# Nanobody mutations against a Paracoccus head-tail adaptor protein

Target, the Paracoccus head-tail adaptor protein: MSEDHLRSGRRRDTVVFQSPVESRDRDGKLVQGWEDQFTVSAHVKPLRGSEAVMQARVSARAPAILSVRLSAQTLRIMADWRAVVEGRIFDLKELPRRTNRPRFLEMLVEAGG

Starting nanobody binder, numbered sequentially: QVQLVESGGGVVQTGDSLMLSCTVSGHISSIILMGWFRQTPRKQREFVAAIDRDGSVTIYGNSVKGRFTVSRDNAKNMVYLRMNSLKPEDTAVYFCAVITGEGLSAYDPSYYRYWGQGTQVTVSS

Predicted structure:
Amino acid sequence: MSEDHLRSGRRRDTVVFQSPVESRDRDGKLVQGWEDQFTVSAHVKPLRGSEAVMQARVSARAPAILSVRLSAQTLRIMADWRAVVEGRIFDLKELPRRTNRPRFLEMLVEAGG
Amino acid sequence: QVQLVESGGGVVQTGDSLMLSCTVSGHISSIILMGWFRQTPRKQREFVAAIDRDGSVTIYGNSVKGRFTVSRDNAKNMVYLRMNSLKPEDTAVYFCAVITGEGLSAYDPSYYRYWGQGTQVTVSS
């Protein structure tokens, strides 16, 4: 009961997790890219004070907590992956971790500019 | 503060089944994911399978999916790996390992804090 009340938005976003991939351009030069791994429902919670932090840092990263369901898919997430939410790219700042909600994982992410 | 002891390895024929066991002791309440890895002399440790603390989520490496099953027995503090339809390519030292820290990533061995000493599985043709 109280956990449902504490989730400030019942909205779920669609999140695509991507892994890094290297490829070669027409000149043979190594180029970094991204490969879609899976899509899941998630909740994105901006951290308190995150906009003040962004204003203080010109290359600003918007920190947020990304919550996803514990599953065989989300257990595949690795530290060098990223998340895409409605076209916004979030870098993982930590691996998913368990919380007080046993079926959910949380991870600190940052949106880049 | 977690100790892991594997058992059940041995020499078997192609097509055989084998079950590995991992006895878990120590600070068991800190464990959040229990996994199996395997290693041959020339390769990095390969993820085989993992099961979460509650037993509700299992995950498998692509090379073993459909043939191996990970399970657990909470009353005995045991984790099992049942290996069916064994192939010579399954020959390796098999390790039980656990994650006790924060970060969960089943495939990355660097996040597994405690490891057993391994048990050899050899599959002859």

Every structure and effect on binding described here comes from computation rather than experiment.

## Step 1: R to A at position 53, G to R at 103, S to F at 105

Problem: How do these CDR2 and CDR3 mutations affect the starting binder?

Solution: It is predicted to bind far worse, with no reliable pose. Binder S105 originally hydrogen-bonds to target I77's backbone, which phenylalanine's side chain cannot do, though any of the three mutations could be responsible.

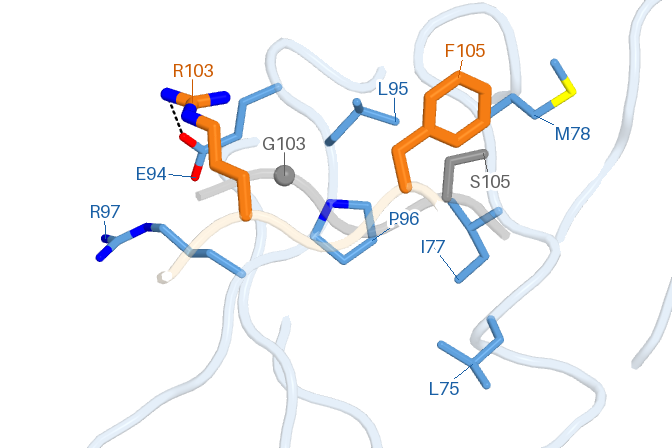
Binder mutations at 103 and 105 (old side chains gray, new orange) beside target I77, L95 and P96 (blue). Only one of the repeated predictions is pictured each time, with dashes for its possible hydrogen bonds; the text follows the consensus of the predictions, so the two can differ.

## Step 2: I to E at position 59, Y to F at 111

Problem: What follows from a CDR2 acid and one less CDR3 hydroxyl?

Solution: The pair is computed to be unfavorable. Binder F111 still meets target L95, but E59 keeps only target A72 and R76, losing L75. Charge may suit that greasy spot poorly.

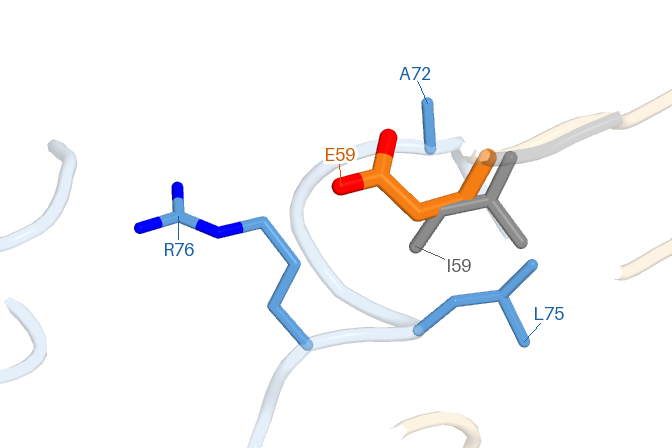
I to E at position 59, with target A72, L75 and R76.

## Step 3: S to Y at position 56, L to F at 104, S to K at 105

Problem: How do three larger side chains in CDR2 and CDR3 fare?

Solution: The variant is a much poorer predicted binder and cannot be placed confidently. The original serines hydrogen-bond to target R103 and I77, while the leucine rests against target L75 and R98. Crowding is plausible.

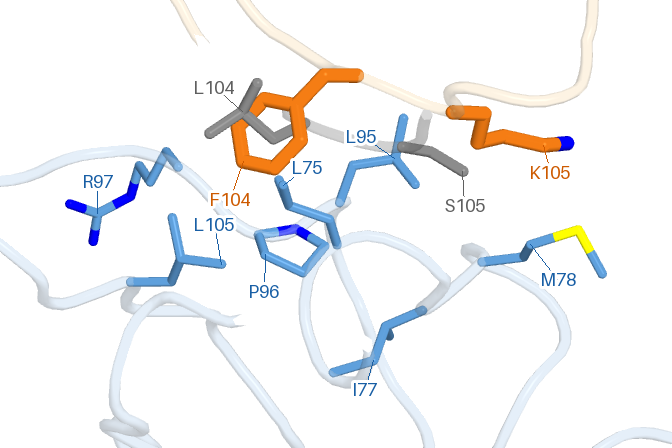
Mutations at 104 and 105, with target L75, I77 and P96.

## Step 4: I to V at position 59, L to R at 104

Problem: What does trimming CDR2 while charging CDR3 do?

Solution: Binding is far less likely, by the model, and the pose is uncertain. Both original residues touch target L75. Binder R104 might also repel target R98.

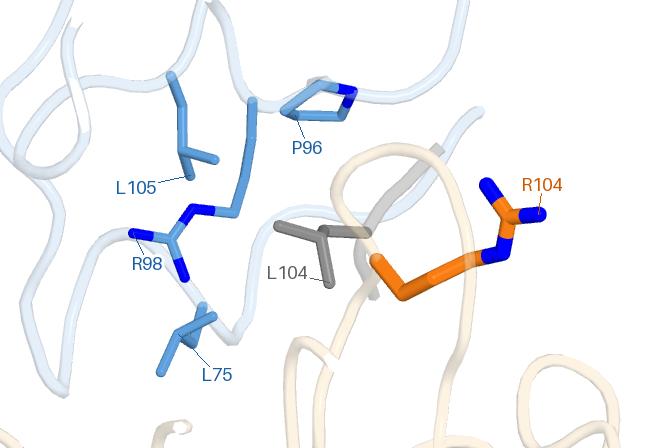
L to R at position 104, with target L75 and R98.

## Step 5: L to I at position 104

Problem: Does moving this CDR3 side chain's branch matter?

Solution: Predicted binding is about unchanged, and the starting design remains the incumbent, or best so far. Binder I104 loses target L75 but retains R98 and the backbone hydrogen bond to P96, which apparently suffice.

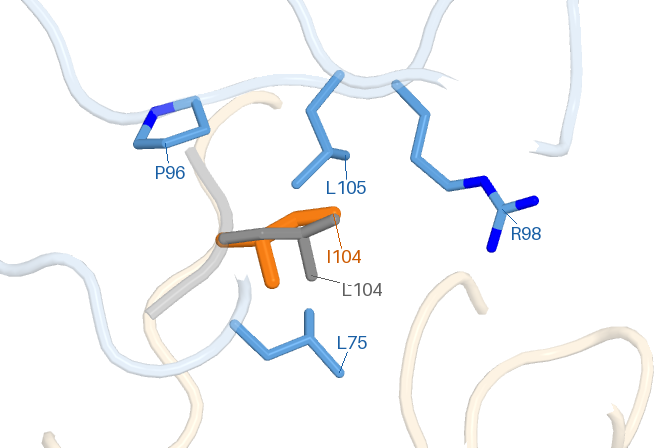
L to I at position 104, with target L75, P96 and R98.

## Step 6: I to Y at position 32, D to E at 54

Problem: What comes of a CDR1 ring and a longer CDR2 acid?

Solution: This design is predicted to bind better and becomes the incumbent. Like their predecessors, binder Y32 lies against target R98 and E54 forms a salt bridge with it. A broader surface or longer reach may help, but the contacts do not settle this.

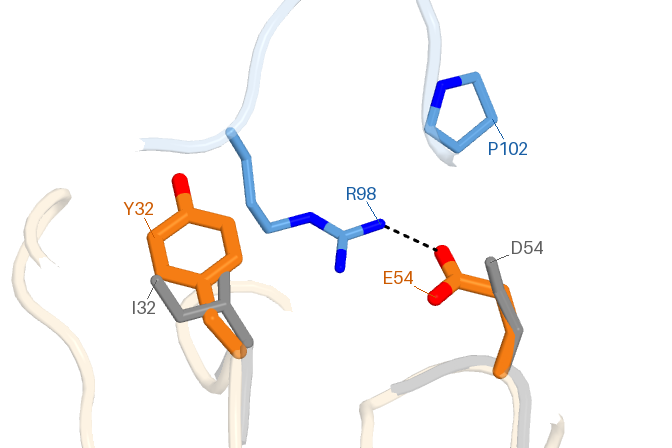
Mutations at 32 and 54, with target R98.

## Step 7: S to G at position 105

Problem: What happens without this CDR3 side chain?

Solution: A weaker binder is expected. The hydrogen bond to target I77 disappears, and glycine only grazes target L95. Binder A106 also loses its backbone bond and packing with target L75, suggesting that serine steadies the loop.

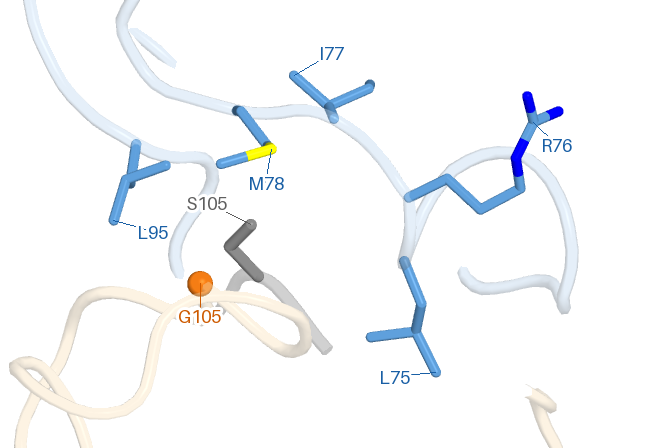
S to G at position 105, with target L75, I77 and L95.

## Step 8: D to W at position 52

Problem: How does tryptophan fare in CDR2?

Solution: It is computed to be highly unfavorable, leaving no trustworthy pose. Binder D52 sits against target L70, where the large ring may not fit.

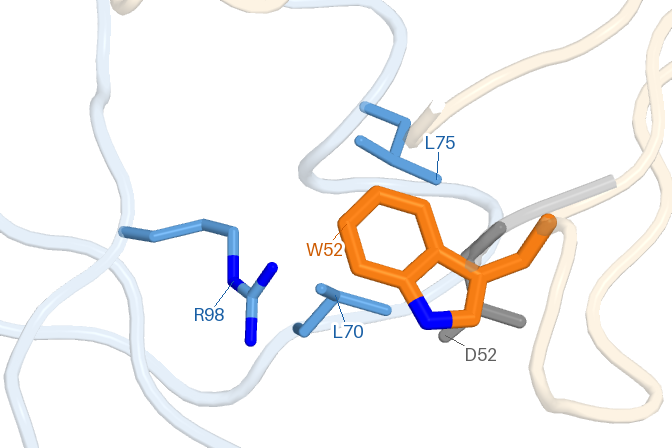
D to W at position 52, with target L70, L75 and R98.

## Step 9: R to D at position 53, V to I at 57, G to Y at 103

Problem: What results from reversing a charge and enlarging residues in CDR2 and CDR3?

Solution: The result is a better predicted binder, and all three mutations carry forward. Binder R53 lay near the like-charged target R98; D53 instead pairs with target R103, as E54 now does. Binder I57 adds target A72 to its L70 and S71 contacts. Binder Y103 covers target E94, L95 and R97, where glycine hardly reached. Charge matching and fuller packing may both contribute.

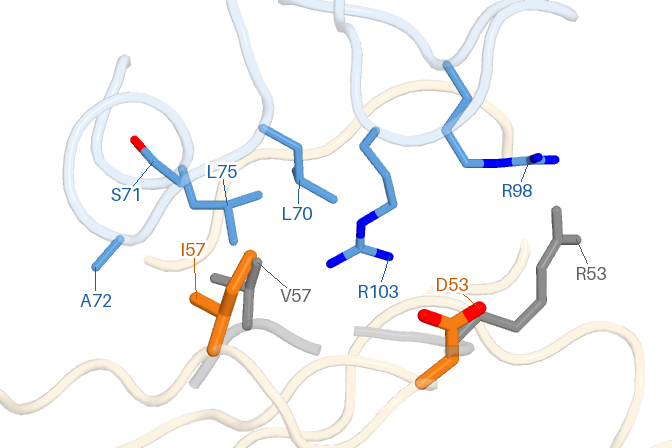
Mutations at 53 and 57, with target L70, A72, R98 and R103.

## Step 10: I to D at position 57

Problem: What does another CDR2 acid do?

Solution: The variant is predicted to bind much worse. Binder D57 gains a salt bridge to target R103 but loses target L70. Partly burying a charge near three other acids probably costs more than the bridge returns.

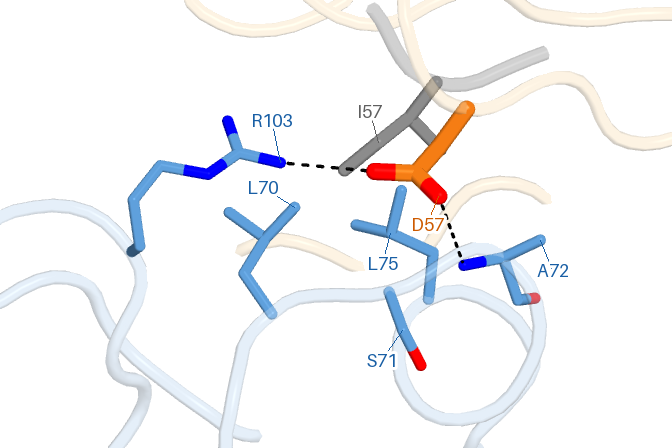
I to D at position 57, with target L70 and R103.

## Step 11: Y to Q at position 32, Y to W at 103

Problem: What if these CDR1 and CDR3 tyrosines are replaced?

Solution: By the model, binding is less likely. Binder W103 keeps tyrosine's partners. Binder Q32 preserves a hydrogen bond to target R98 but no longer packs against it, a possible cause.

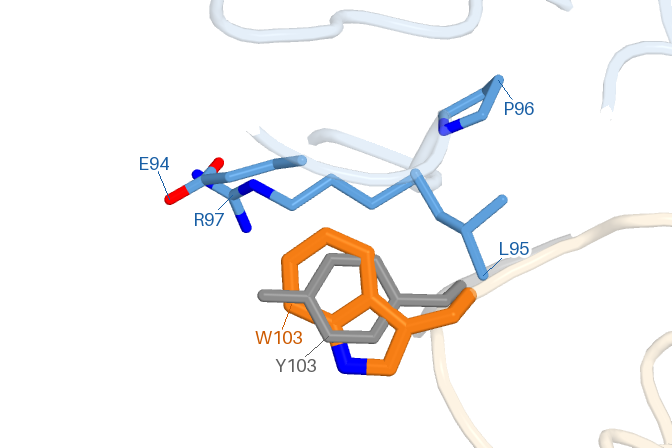
Y to W at position 103, with target E94, L95 and R97.

## Step 12: I to K at position 59, L to I at 104, Y to M at 107

Problem: How does this CDR2 and CDR3 combination fare?

Solution: A far weaker binder is expected, with no dependable pose. Since I104 alone was neutral earlier, suspicion falls on binder K59, charged where isoleucine met target A72 and L75, or M107, replacing a ring against target R76.

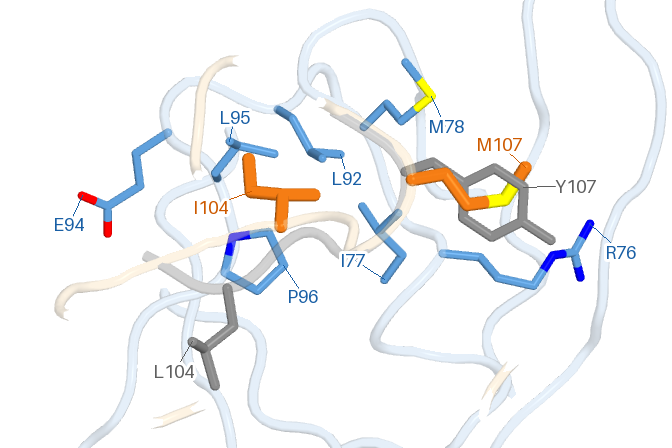
Mutations at 104 and 107 laid onto the earlier pose, with target R76, M78 and P96.

## Step 13: D to F at position 52, Y to S at 103

Problem: What follows when CDR2 gains a ring and CDR3 loses one?

Solution: The change is computed to be strongly unfavorable. Binder F52 touches target L70, but both it and E54 lose salt bridges to target R103. Binder S103 merely brushes the surface tyrosine covered. Either loss could matter.

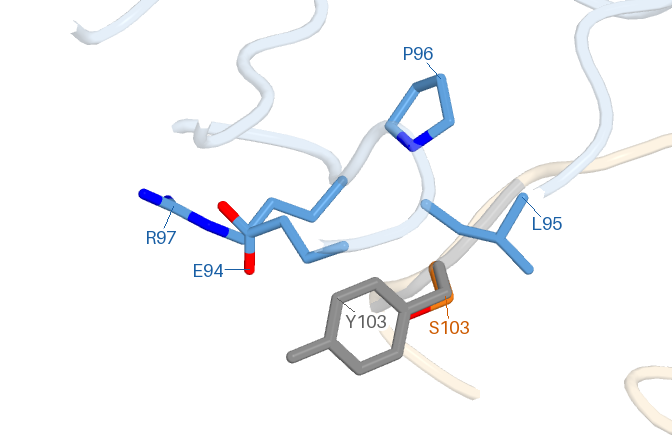
Y to S at position 103, with target E94, L95 and R97.

## Step 14: Y to L at position 111

Problem: How does an aliphatic residue compare here in CDR3?

Solution: The variant is more likely to bind, by the model, and becomes the incumbent. Both binder residues touch target L95. Leucine may fit more comfortably, though no new contact explains the gain.

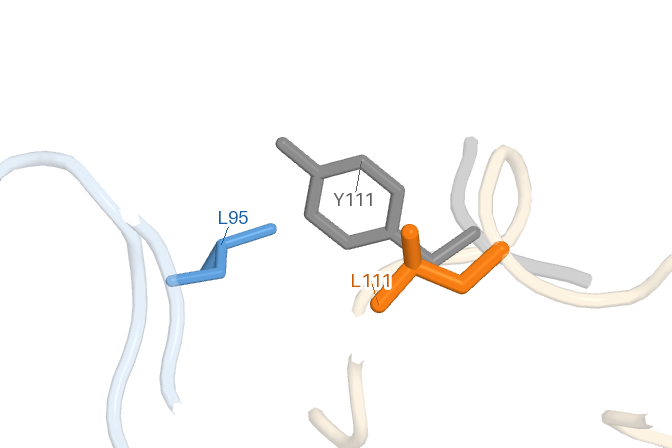
Y to L at position 111, with target L95.

## Step 15: I to L at position 57, Y to V at 103, L to Y at 104

Problem: What does redistributing bulk in CDR2 and CDR3 do?

Solution: It gives a far poorer predicted binder. Binder L57 loses target A72 and V103 loses target R97. Binder Y104 adds target L70, apparently without compensating.

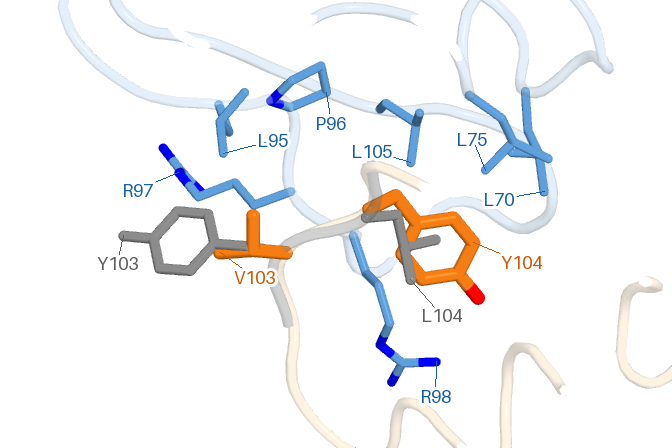
Mutations at 103 and 104, with target L70, L95 and R97.

## Step 16: Y to F at positions 32 and 103, S to Y at 105

Problem: How do these three aromatic substitutions in CDR1 and CDR3 fare?

Solution: The design is predicted to bind far worse. Binder F103 keeps its partners, but F32 loses the hydrogen bond to target R98. Binder Y105 spreads across target R76, I77, M78 and L95 while losing the I77 hydrogen bond. Extra packing seemingly cannot replace these bonds.

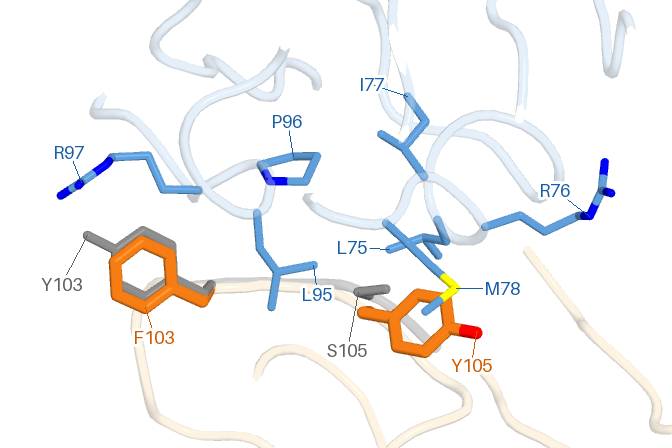
Mutations at 103 and 105, with target I77, M78, L95 and R97.

## Step 17: I to T at position 57

Problem: What does a hydroxyl do at this CDR2 site?

Solution: Predicted binding stays about level, so the incumbent stands. Binder T57 trades target A72 for a hydrogen bond to target R103. Unlike aspartate, it is uncharged and retains target L70, which may explain the tolerance.

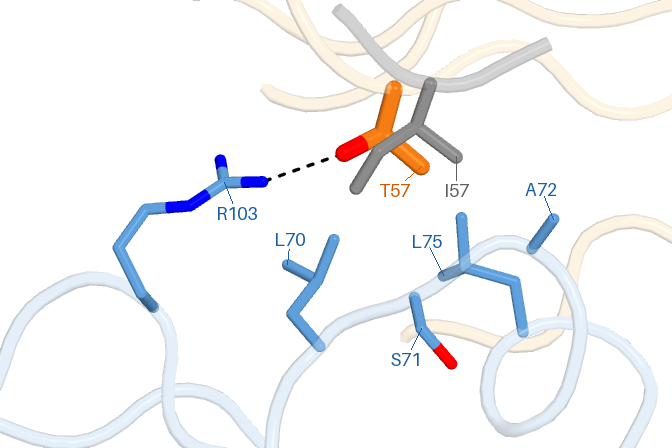
I to T at position 57, with target L70, S71 and R103.

## What the target wants

The best design comes from step 14 and carries Y32, D53, E54, I57, Y103 and L111. It has a confidently modelled interface and is predicted to bind far better than the start.

Final binder: QVQLVESGGGVVQTGDSLMLSCTVSGHISSIYLMGWFRQTPRKQREFVAAIDDEGSITIYGNSVKGRFTVSRDNAKNMVYLRMNSLKPEDTAVYFCAVITGEYLSAYDPSLYRYWGQGTQVTVSS

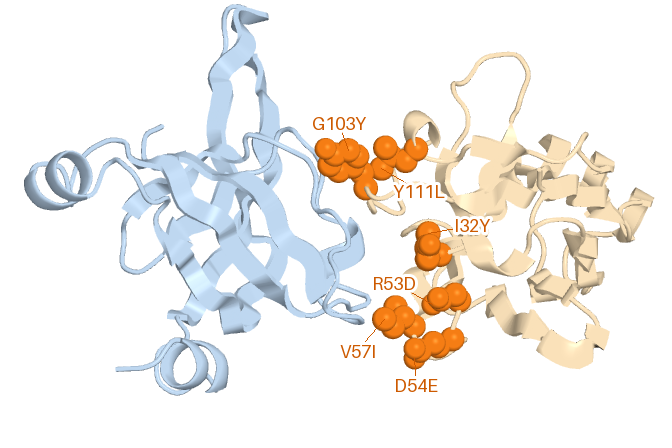
The final complex, target pale blue and binder pale orange, with changed side chains as orange spheres.

The predictions favor binder acids at 52 to 54 around target R103, and Y32 both packing and hydrogen-bonding with target R98. Binder 57 suits an uncharged, branched residue against target L70, and 59 suits isoleucine against target A72 and L75.

In CDR3, they favor Y103 over target L95 and R97, leucine or isoleucine at 104, S105 bonding to target I77, and L111 against target L95. Backbone bonds from binder 102, 104 and 106 fasten the loop to target R98, P96 and L75.

They disfavor tryptophan at binder 52, aspartate at 57 and glycine at 105. Charge at 59 and bulky or charged residues at 104 or 105 also look risky, though these appear only alongside other mutations.